An arginine at the start of a short helix, with a positively charged tip and a long aliphatic stem, marks the binding site on this bacterial HTH gntR-type domain-containing protein. The designed partner is a helical minibinder of 87 residues. All structures and outcomes described here come from computation, and none has been measured experimentally.

The target has the sequence MKFQCDSTARTPIYRQLIEQVREAVARGRVQPGDRLPSVRQLSKDLVVNPNTIARAYTELEREGVLNTRPGLGVFIASRQAELTNQARERRLAALIDRFLTEAVHLGFAAEQVTEMLQKRIGQFQFAGTKE

The starting design has the sequence MSEENRREFLAAYNAIKRAAREAGLGTPLGKRLLQSAKFLAYYFGGDVSEDEEFSEEKVREFMRDVMSDVSPEIRERILEHYRELRQ

This is the structural model for those sequences.
């Protein structure tokens, strides 16, 4: 898995790292049990403070996206955070509302939004997708 | 990571956790030190190759990179624990 950081972006670097891992999992680019780079190696490759990367890994582990096996490495987890169906639906609805708000401000018609969304859904690995 | 390197890594890991317990696990310093132990696992992530020795040099490297906010006294205490535990 390769990472990219933009120190000139408004998004903090640790947030950029978190989102890249989350997206890679969501798109099926990485699978449960896949090993992530060490903080030592990633710090050298990206020229980023090790604490920034460790902070990102801490957050990802807290969310259940990765787990750590001391002495062996850091791995993509097979389990996700536990939420009720109601909590899951509420969280998704809020994200959809934010997305639709921006789409309206950018001037898209509802049909354009629907078509674009359908095209992009195929790039993601949803629950119940065969392995 | 070789069995010897893993043993040395675990000595360092446990040395930091011992220092955390000495500071008091519920205190800000104790919590920071527990986080440092977790960061040790992230930092090396199994990357210490069989050609590379996990030694006091690696512990010092980690402390420079990740624990610069921890006092020199506490960092030296961790090294004392590591030397004891690796025997």
């Amino acid at each position: 898995m390769k990472f990219q950081c933009d120190s000139t972006a408004r998004t903090p670097i640790y947030r950029q790292l978190i989102e890249q891992v989350r997206e890679a999992v969501a798109r099926g680019r990485v699978q449960p049990g896949d090993r992530l780079p060490s903080v030592r190696q990633l710090s050298k490759d990206l020229v980023v403070n090790p604490n920034t990367i460790a902070r990102a890994y801490t957050e990802l582990e807290r969310e259940g996206v990765l787990n750590t096996r001391p002495g062996l490495g850091v791995f993509i987890a097979s389990r996700q955070a536990e939420l009720t169906n109601q909590a899951r639906e509420r969280r998704l609805a809020a994200l959809i509302d934010r997305f639709l708000t921006e789409a309206v401000h950018l001037g898209f018609a509802a049909e354009q939004v629907t078509e674009m969304l359908q095209k992009r859904i195929g790039q993601f690995q949803f629950a119940g997708t065969k392995e | 990571m070789s069995e010897e390197n893993r043993r040395e890594f675990l000595a360092a890991y446990n040395a930091i956790k011992r220092a955390a317990r000495e500071a008091g696990l519920g205190t800000p310093l104790g919590k920071r030190l527990l986080q440092s132990a977790k960061f040790l696992a992230y930092y090396f992530g199994g990357d210490v190759s069989e050609d590379e020795e996990f030694s006091e040099e690696k512990v010092r490297e980690f402390m420079r990179d990740v624990m610069s906010d921890v006092s020199p006294e506490i960092r030296e205490r961790i090294l004392e624990h590591y030397r004891e535990l690796r025997q």

The arginine is the target's Arg40. The binder's second helix lies across the site, setting Tyr42 and Tyr43 against the target's Val39 and Arg40. Its third helix reaches the target's Pro50, and its first helix meets the target loop containing Pro70 and Gly71. Each round mutates the incumbent, meaning the best design so far, and is judged against it.

The first round, p.Lys38Met, replaces a lysine in the binder's second helix that forms a salt bridge with the target's Glu61. The variant underperforms in silico by a wide margin, and no reliable binding arrangement is predicted. Methionine keeps much of the length of lysine but has no charge, which suggests that a nonpolar side chain suits this position poorly.

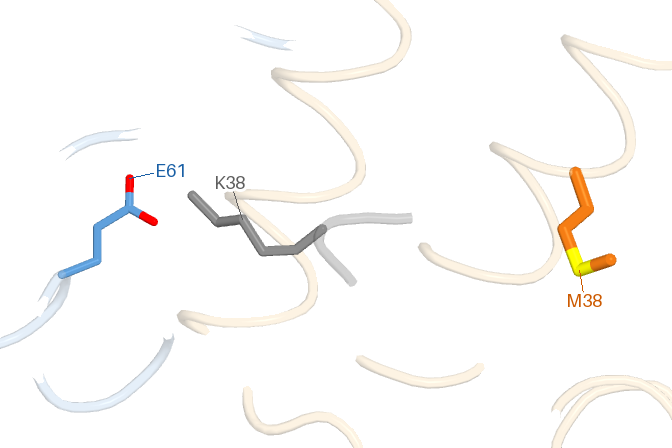
The p.Lys38Met variant laid onto the earlier design's pose beside target Glu61, with the old side chain gray, the new one orange and target residues blue. In every panel, a dashed line is a polar contact in that particular model; the text goes by what most predictions agree on, which may be fewer bonds.

Round two makes p.Asn5Asp in the first helix, where the asparagine has no lasting contact with the target. In silico, this design underperforms the incumbent. The aspartate also stays clear of the target, so the contacts do not explain the loss.

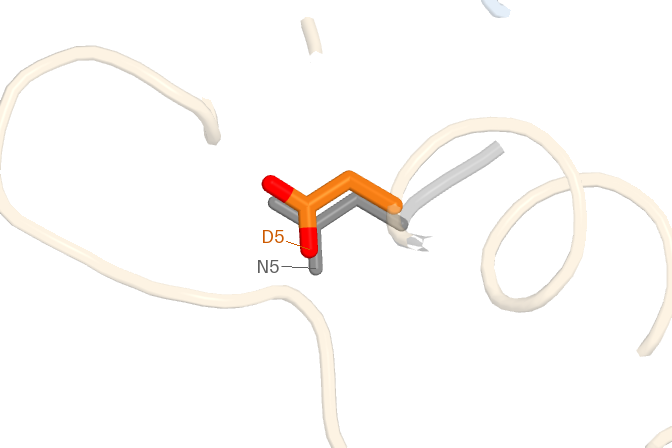
The p.Asn5Asp mutation, with no target residue near enough to draw.

With p.Lys38Glu, round three reverses the charge of the lysine paired with the target's Glu61. The result is level with the incumbent, which is retained. Glu38 only grazes the target's Thr58, while the binder's Asp47 gains a salt bridge to Arg40 and its Val66 a backbone hydrogen bond to Asn51. Some packing by the binder's Phe9 and Tyr42 shifts or disappears. The original salt bridge thus seems dispensable, and the difficulty with methionine may lie in its nonpolar character.

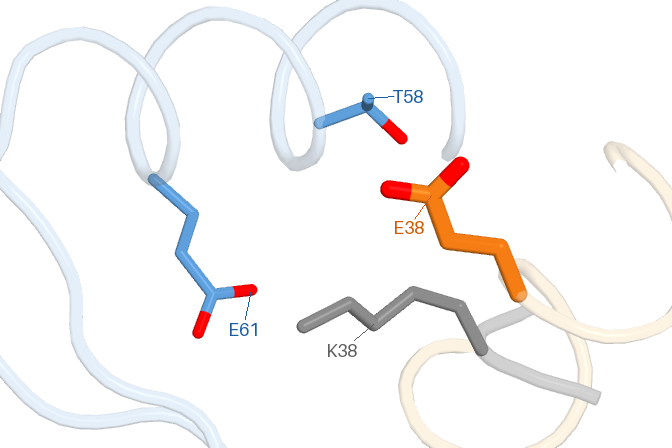
The p.Lys38Glu mutation with target Thr58 and Glu61.

Round four introduces p.Lys58Glu in the third helix, where the lysine sits close to the like charge of the target's Arg40. The variant underperforms heavily in silico and yields no dependable model of the complex. Simple charge pairing would predict the opposite. One possibility is that another acid crowds the binder's Glu52 and Glu61, which already engage that arginine.

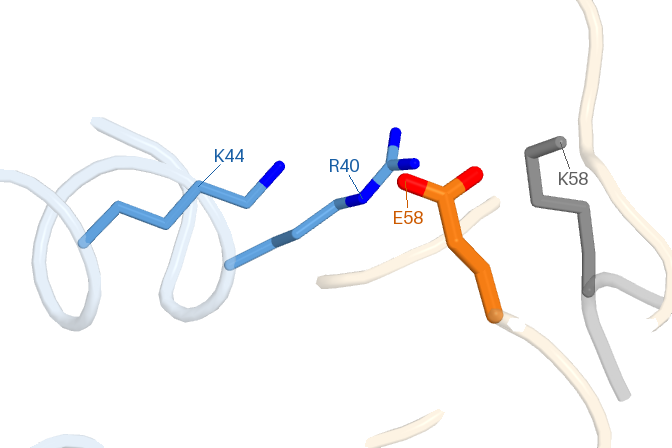
The p.Lys58Glu variant laid onto the earlier design's pose, with target Arg40 and Lys44.

In round five, p.Phe39Gly removes a second-helix ring that rests against the target's Ala54. The mutant underperforms in silico. Glycine makes no persistent contact, and the cost probably reflects lost hydrophobic cover, perhaps together with the weak tendency of glycine to form helices.

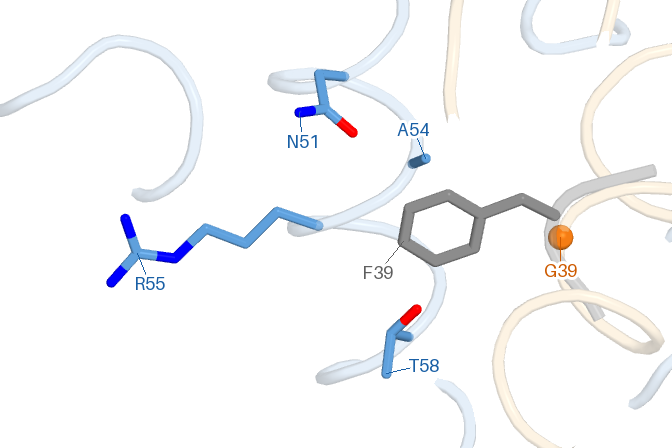
The p.Phe39Gly mutation with target Asn51, Ala54, Arg55 and Thr58.

Round six tests p.Phe44Ile at the end of the same helix, where the phenylalanine lies against the target's Arg40. The incumbent far outperforms this variant in silico, and the variant cannot be placed on the target with confidence. Since isoleucine is also hydrophobic, shape probably matters: a flat ring can lie along an arginine in a way that a short, branched side chain cannot.

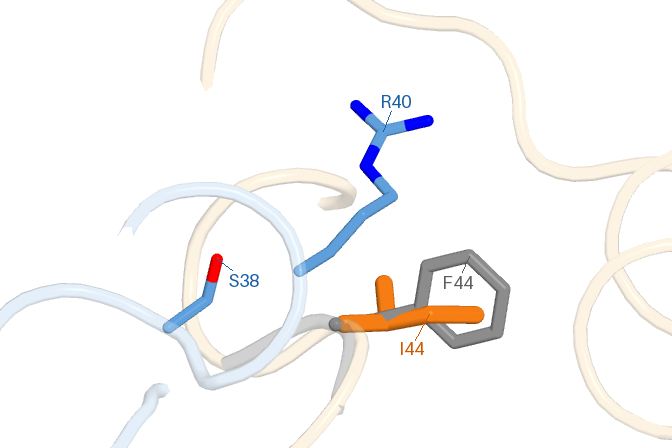
The p.Phe44Ile mutation with target Ser38 and Arg40.

The mutation in round seven is p.Tyr42His. This tyrosine nestles among the target's Val39, Ala54, Tyr57, Thr58 and Thr68, hydrogen bonds to its Glu61, and pairs backbone to backbone with Val39. The histidine design underperforms in silico. It keeps both hydrogen bonds and adds one to Thr68, but no longer packs against Val39 or Ala54. The smaller, more polar ring appears to fill the pocket less well, and a new salt bridge from the binder's Glu50 to Arg35 does not compensate.

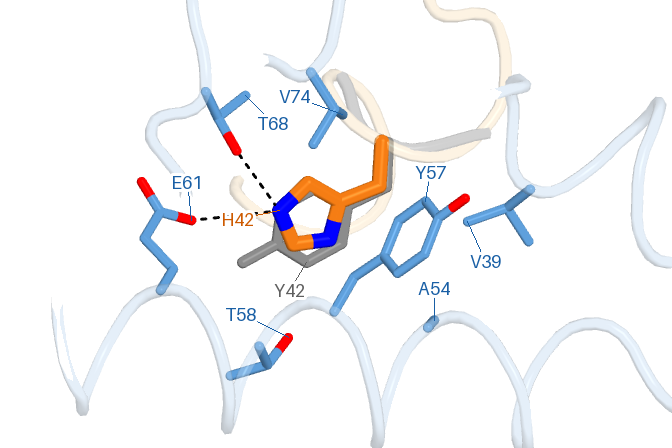
The p.Tyr42His mutation among target Val39, Ala54, Tyr57, Thr58, Glu61, Thr68 and Val74.

Round eight applies p.Val66Ala to a third-helix valine that only brushes the target's Pro50 and Asn51. Here the variant underperforms the incumbent in silico. Alanine retains just a faint contact with Asn51, and the binder's Tyr42 loses Ala54, although its Phe39 gains Asn51 and its Glu50 pairs with Arg35. Shortening the side chain plausibly leaves this edge of the interface underfilled.

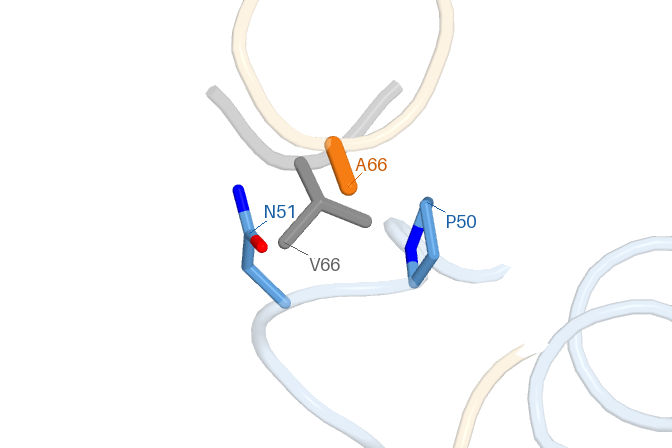
The p.Val66Ala mutation with target Pro50 and Asn51.

Round nine returns to the pocket tyrosine, bonded to the target's Val39 and Glu61, with p.Tyr42Lys. The design underperforms severely in silico, with no trustworthy bound pose. Although lysine could in principle pair with that glutamate, a flexible charged chain is probably a poor substitute for a broad ring in a largely uncharged pocket.

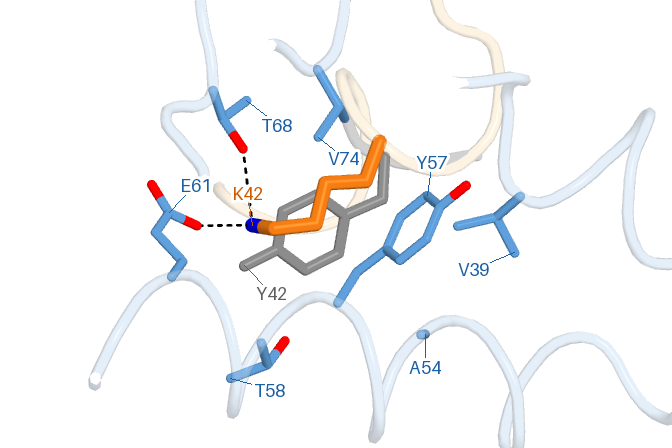
The p.Tyr42Lys mutation among target Val39, Ala54, Tyr57, Thr58, Glu61, Thr68 and Val74.

In round ten, p.Val66Phe enlarges the valine that lies just within reach of the target's Pro50 and Asn51. This variant outperforms the incumbent in silico and takes its place. Phe66 settles against Pro50, as does the binder's Phe39, although Tyr42 loses Ala54 and the binder's Glu61 loses its salt bridge to Arg40. Aromatic rings stack well against proline, and the larger side chain probably fills space that valine and alanine leave open.

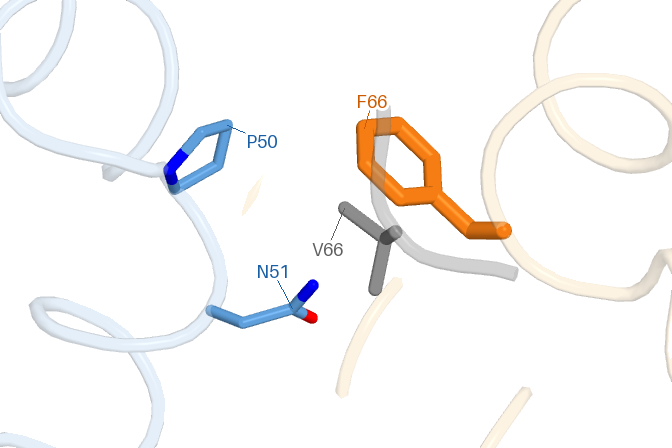
The p.Val66Phe mutation with target Pro50 and Asn51.

Building on Phe66, round eleven makes p.Lys58Leu at the lysine beside the target's Arg40. The new design outperforms its parent in silico and becomes the incumbent. Leucine hardly contacts the arginine, but the binder's Glu61 regains its salt bridge there, Tyr42 recovers Ala54, and the binder's Arg6 hydrogen bonds to the backbone of Gly71, while Phe39 leaves Pro50. A neutral, helix-favoring residue may relieve repulsion from Arg40 without the acidic crowding suspected for glutamate.

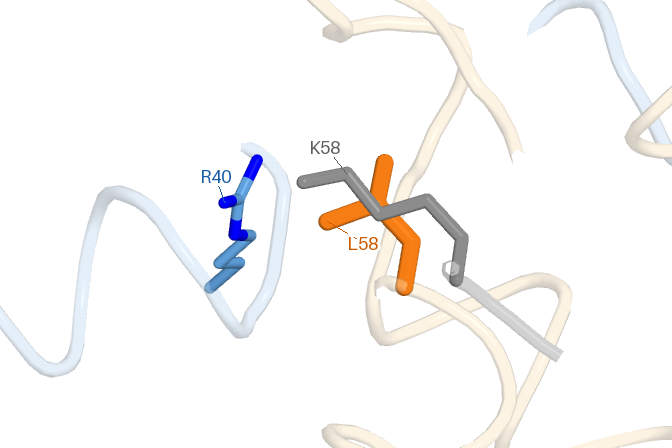
The p.Lys58Leu mutation with target Arg40.

Round twelve repeats p.Tyr42His in the design carrying Leu58 and Phe66, where the tyrosine contacts the target's Ala54, Tyr57, Thr58 and Thr68 and bonds to its Val39 and Glu61. Once more the variant underperforms in silico. Histidine preserves the hydrogen bonds and adds one to Thr68, but gives up Ala54 and Thr58, supporting the inference that extra polar bonding cannot replace a well-filled pocket.

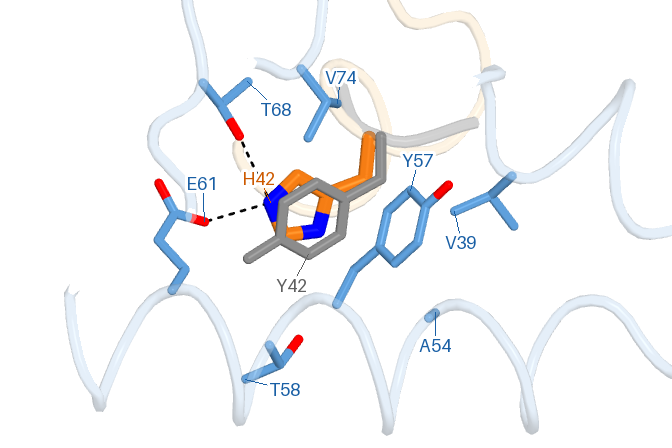
The p.Tyr42His mutation among target Val39, Ala54, Tyr57, Thr58, Glu61, Thr68 and Val74.

Round thirteen makes p.Asp65Asn at a third-helix residue that leans on the target's Pro50 and forms a backbone hydrogen bond with Asn51. The two designs perform comparably in silico, and the aspartate stays. Asparagine reproduces both interactions, so the negative charge seems unimportant.

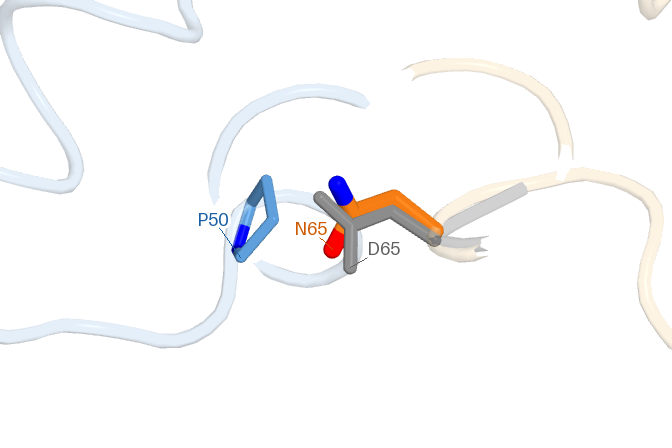
The p.Asp65Asn mutation with target Pro50.

In round fourteen, p.Lys17Arg alters a first-helix lysine that has no regular partner on the target. The computed outcome is essentially unchanged, and the mutation is not kept. Arginine likewise finds no partner, as might be expected of a conservative exchange outside the interface.

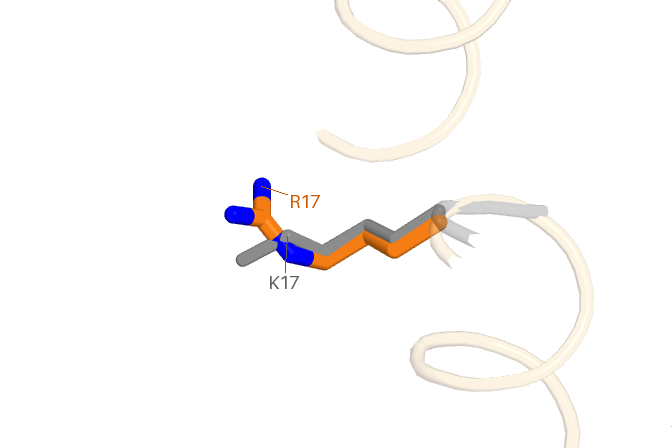
The p.Lys17Arg mutation, with no target residue in drawing range.

Round fifteen brings p.Asn14Asp, also in the first helix and also at a residue without stable target contact. The variant ties with the incumbent in silico and is set aside. The aspartate remains out of contact, and the contrast with position 5 suggests that the effect of an added acid depends on where it sits.

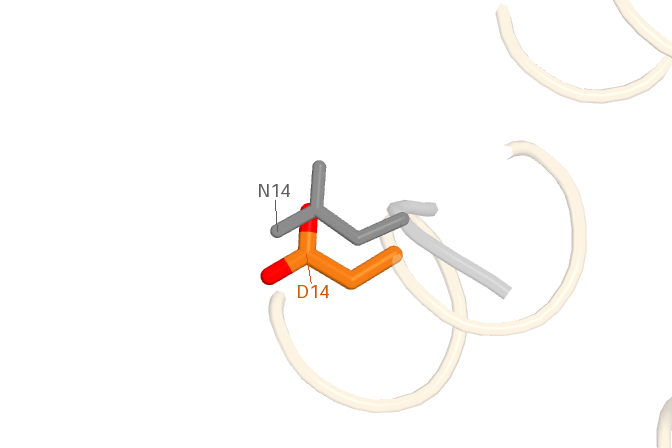
The p.Asn14Asp mutation, with no target residue close enough to show.

The subject of round sixteen is p.Tyr43His, at a second-helix tyrosine that lies against the target's Val39, Arg40 and Pro50 and pairs with the backbone of Arg40. In silico, the incumbent outperforms this variant. Histidine holds on to Arg40 but loses Val39 and Pro50. Nearby, the binder's Glu61 loses its salt bridge, Asp65 its packing against Pro50, and Phe66 its contact with Ala54. The larger ring may therefore help seat the third helix as well as its own.

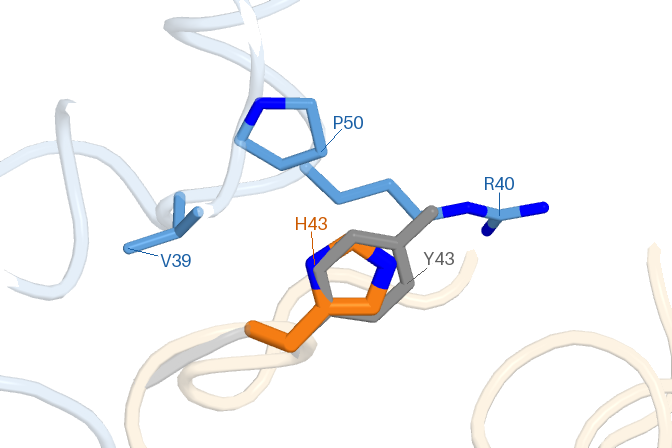
The p.Tyr43His mutation with target Val39, Arg40 and Pro50.

Round seventeen revisits p.Lys38Met in the current incumbent, where the lysine still pairs with the target's Glu61. The variant again underperforms drastically in silico and has no credible predicted pose. Given that glutamate is tolerated in the starting design, the position seems to need a charged or strongly polar residue, although the contacts do not show why.

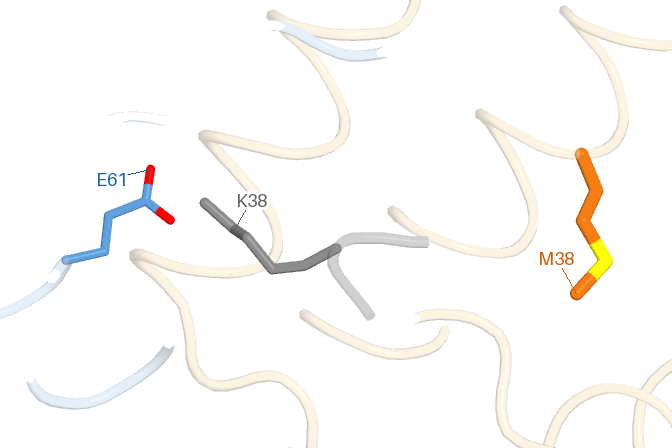
The p.Lys38Met variant laid onto the earlier design's pose, with target Glu61.

In round eighteen, p.Phe66Ala removes a ring that now covers the target's Pro50, Asn51 and Ala54. The design underperforms in silico. Alanine merely skims Asn51, and although the binder's Phe39 gains that residue, Tyr42 loses Ala54 and Tyr43 loses Val39. Bulk at position 66 appears to support the neighboring aromatic contacts as well as supplying its own.

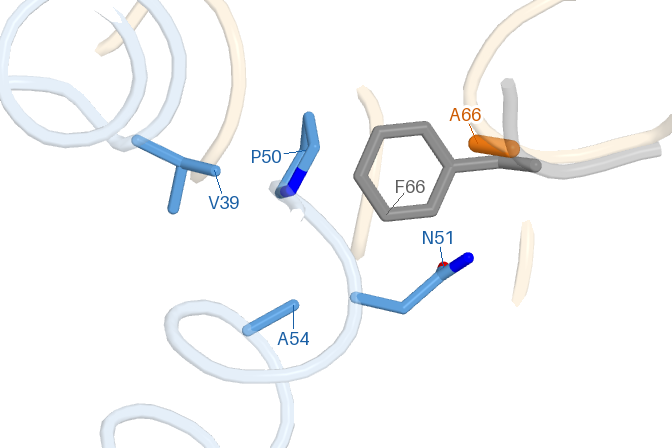
The p.Phe66Ala mutation with target Val39, Pro50, Asn51 and Ala54.

The best design overall carries p.Val66Phe and p.Lys58Leu. It far outperforms the starting design in silico, and its interface is predicted with confidence.

Its sequence is MSEENRREFLAAYNAIKRAAREAGLGTPLGKRLLQSAKFLAYYFGGDVSEDEEFSEELVREFMRDFMSDVSPEIRERILEHYRELRQ

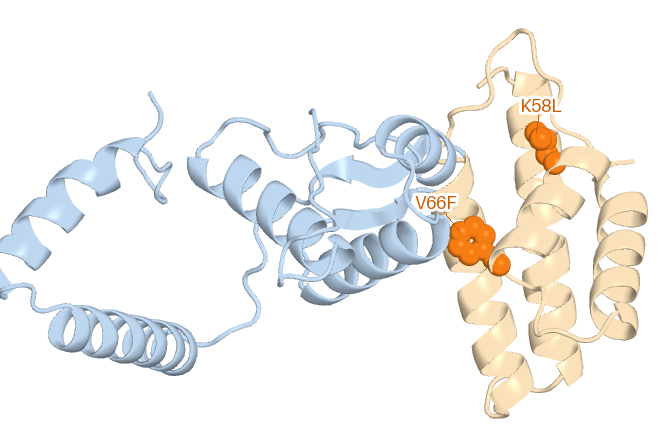
The whole final complex, with the target pale blue, the binder pale orange and the side chains that differ from the start as orange spheres.

For this target, the predictions favor an aromatic surface anchored by backbone hydrogen bonds to its Val39 and Arg40. The binder's Tyr42 fills the pocket formed by the target's Ala54, Tyr57, Thr58 and Thr68 while bonding to its Glu61, and Tyr43 spans Val39, Arg40 and Pro50. Phenylalanine is favored at binder position 44 against Arg40, at 39 against Ala54, and at 66 over Pro50, Asn51 and Ala54. Position 58 does best with neutral leucine, while position 38 accepts either charge. The binder's Glu52 and Glu61 pair with Arg40, its Asp47 pairs with Arg35, and its Arg6, Phe9, Tyr13 and Ala41 meet the loop around Pro70 and Gly71, though none of these is tested by mutation.

The predictions disfavor smaller or nonaromatic replacements for the rings at binder positions 39, 42, 43, 44 and 66, even where a hydrogen bond is gained. They also weigh against methionine at 38, aspartate at 5 and glutamate at 58, however inviting the positive charge of the target's Arg40 may look.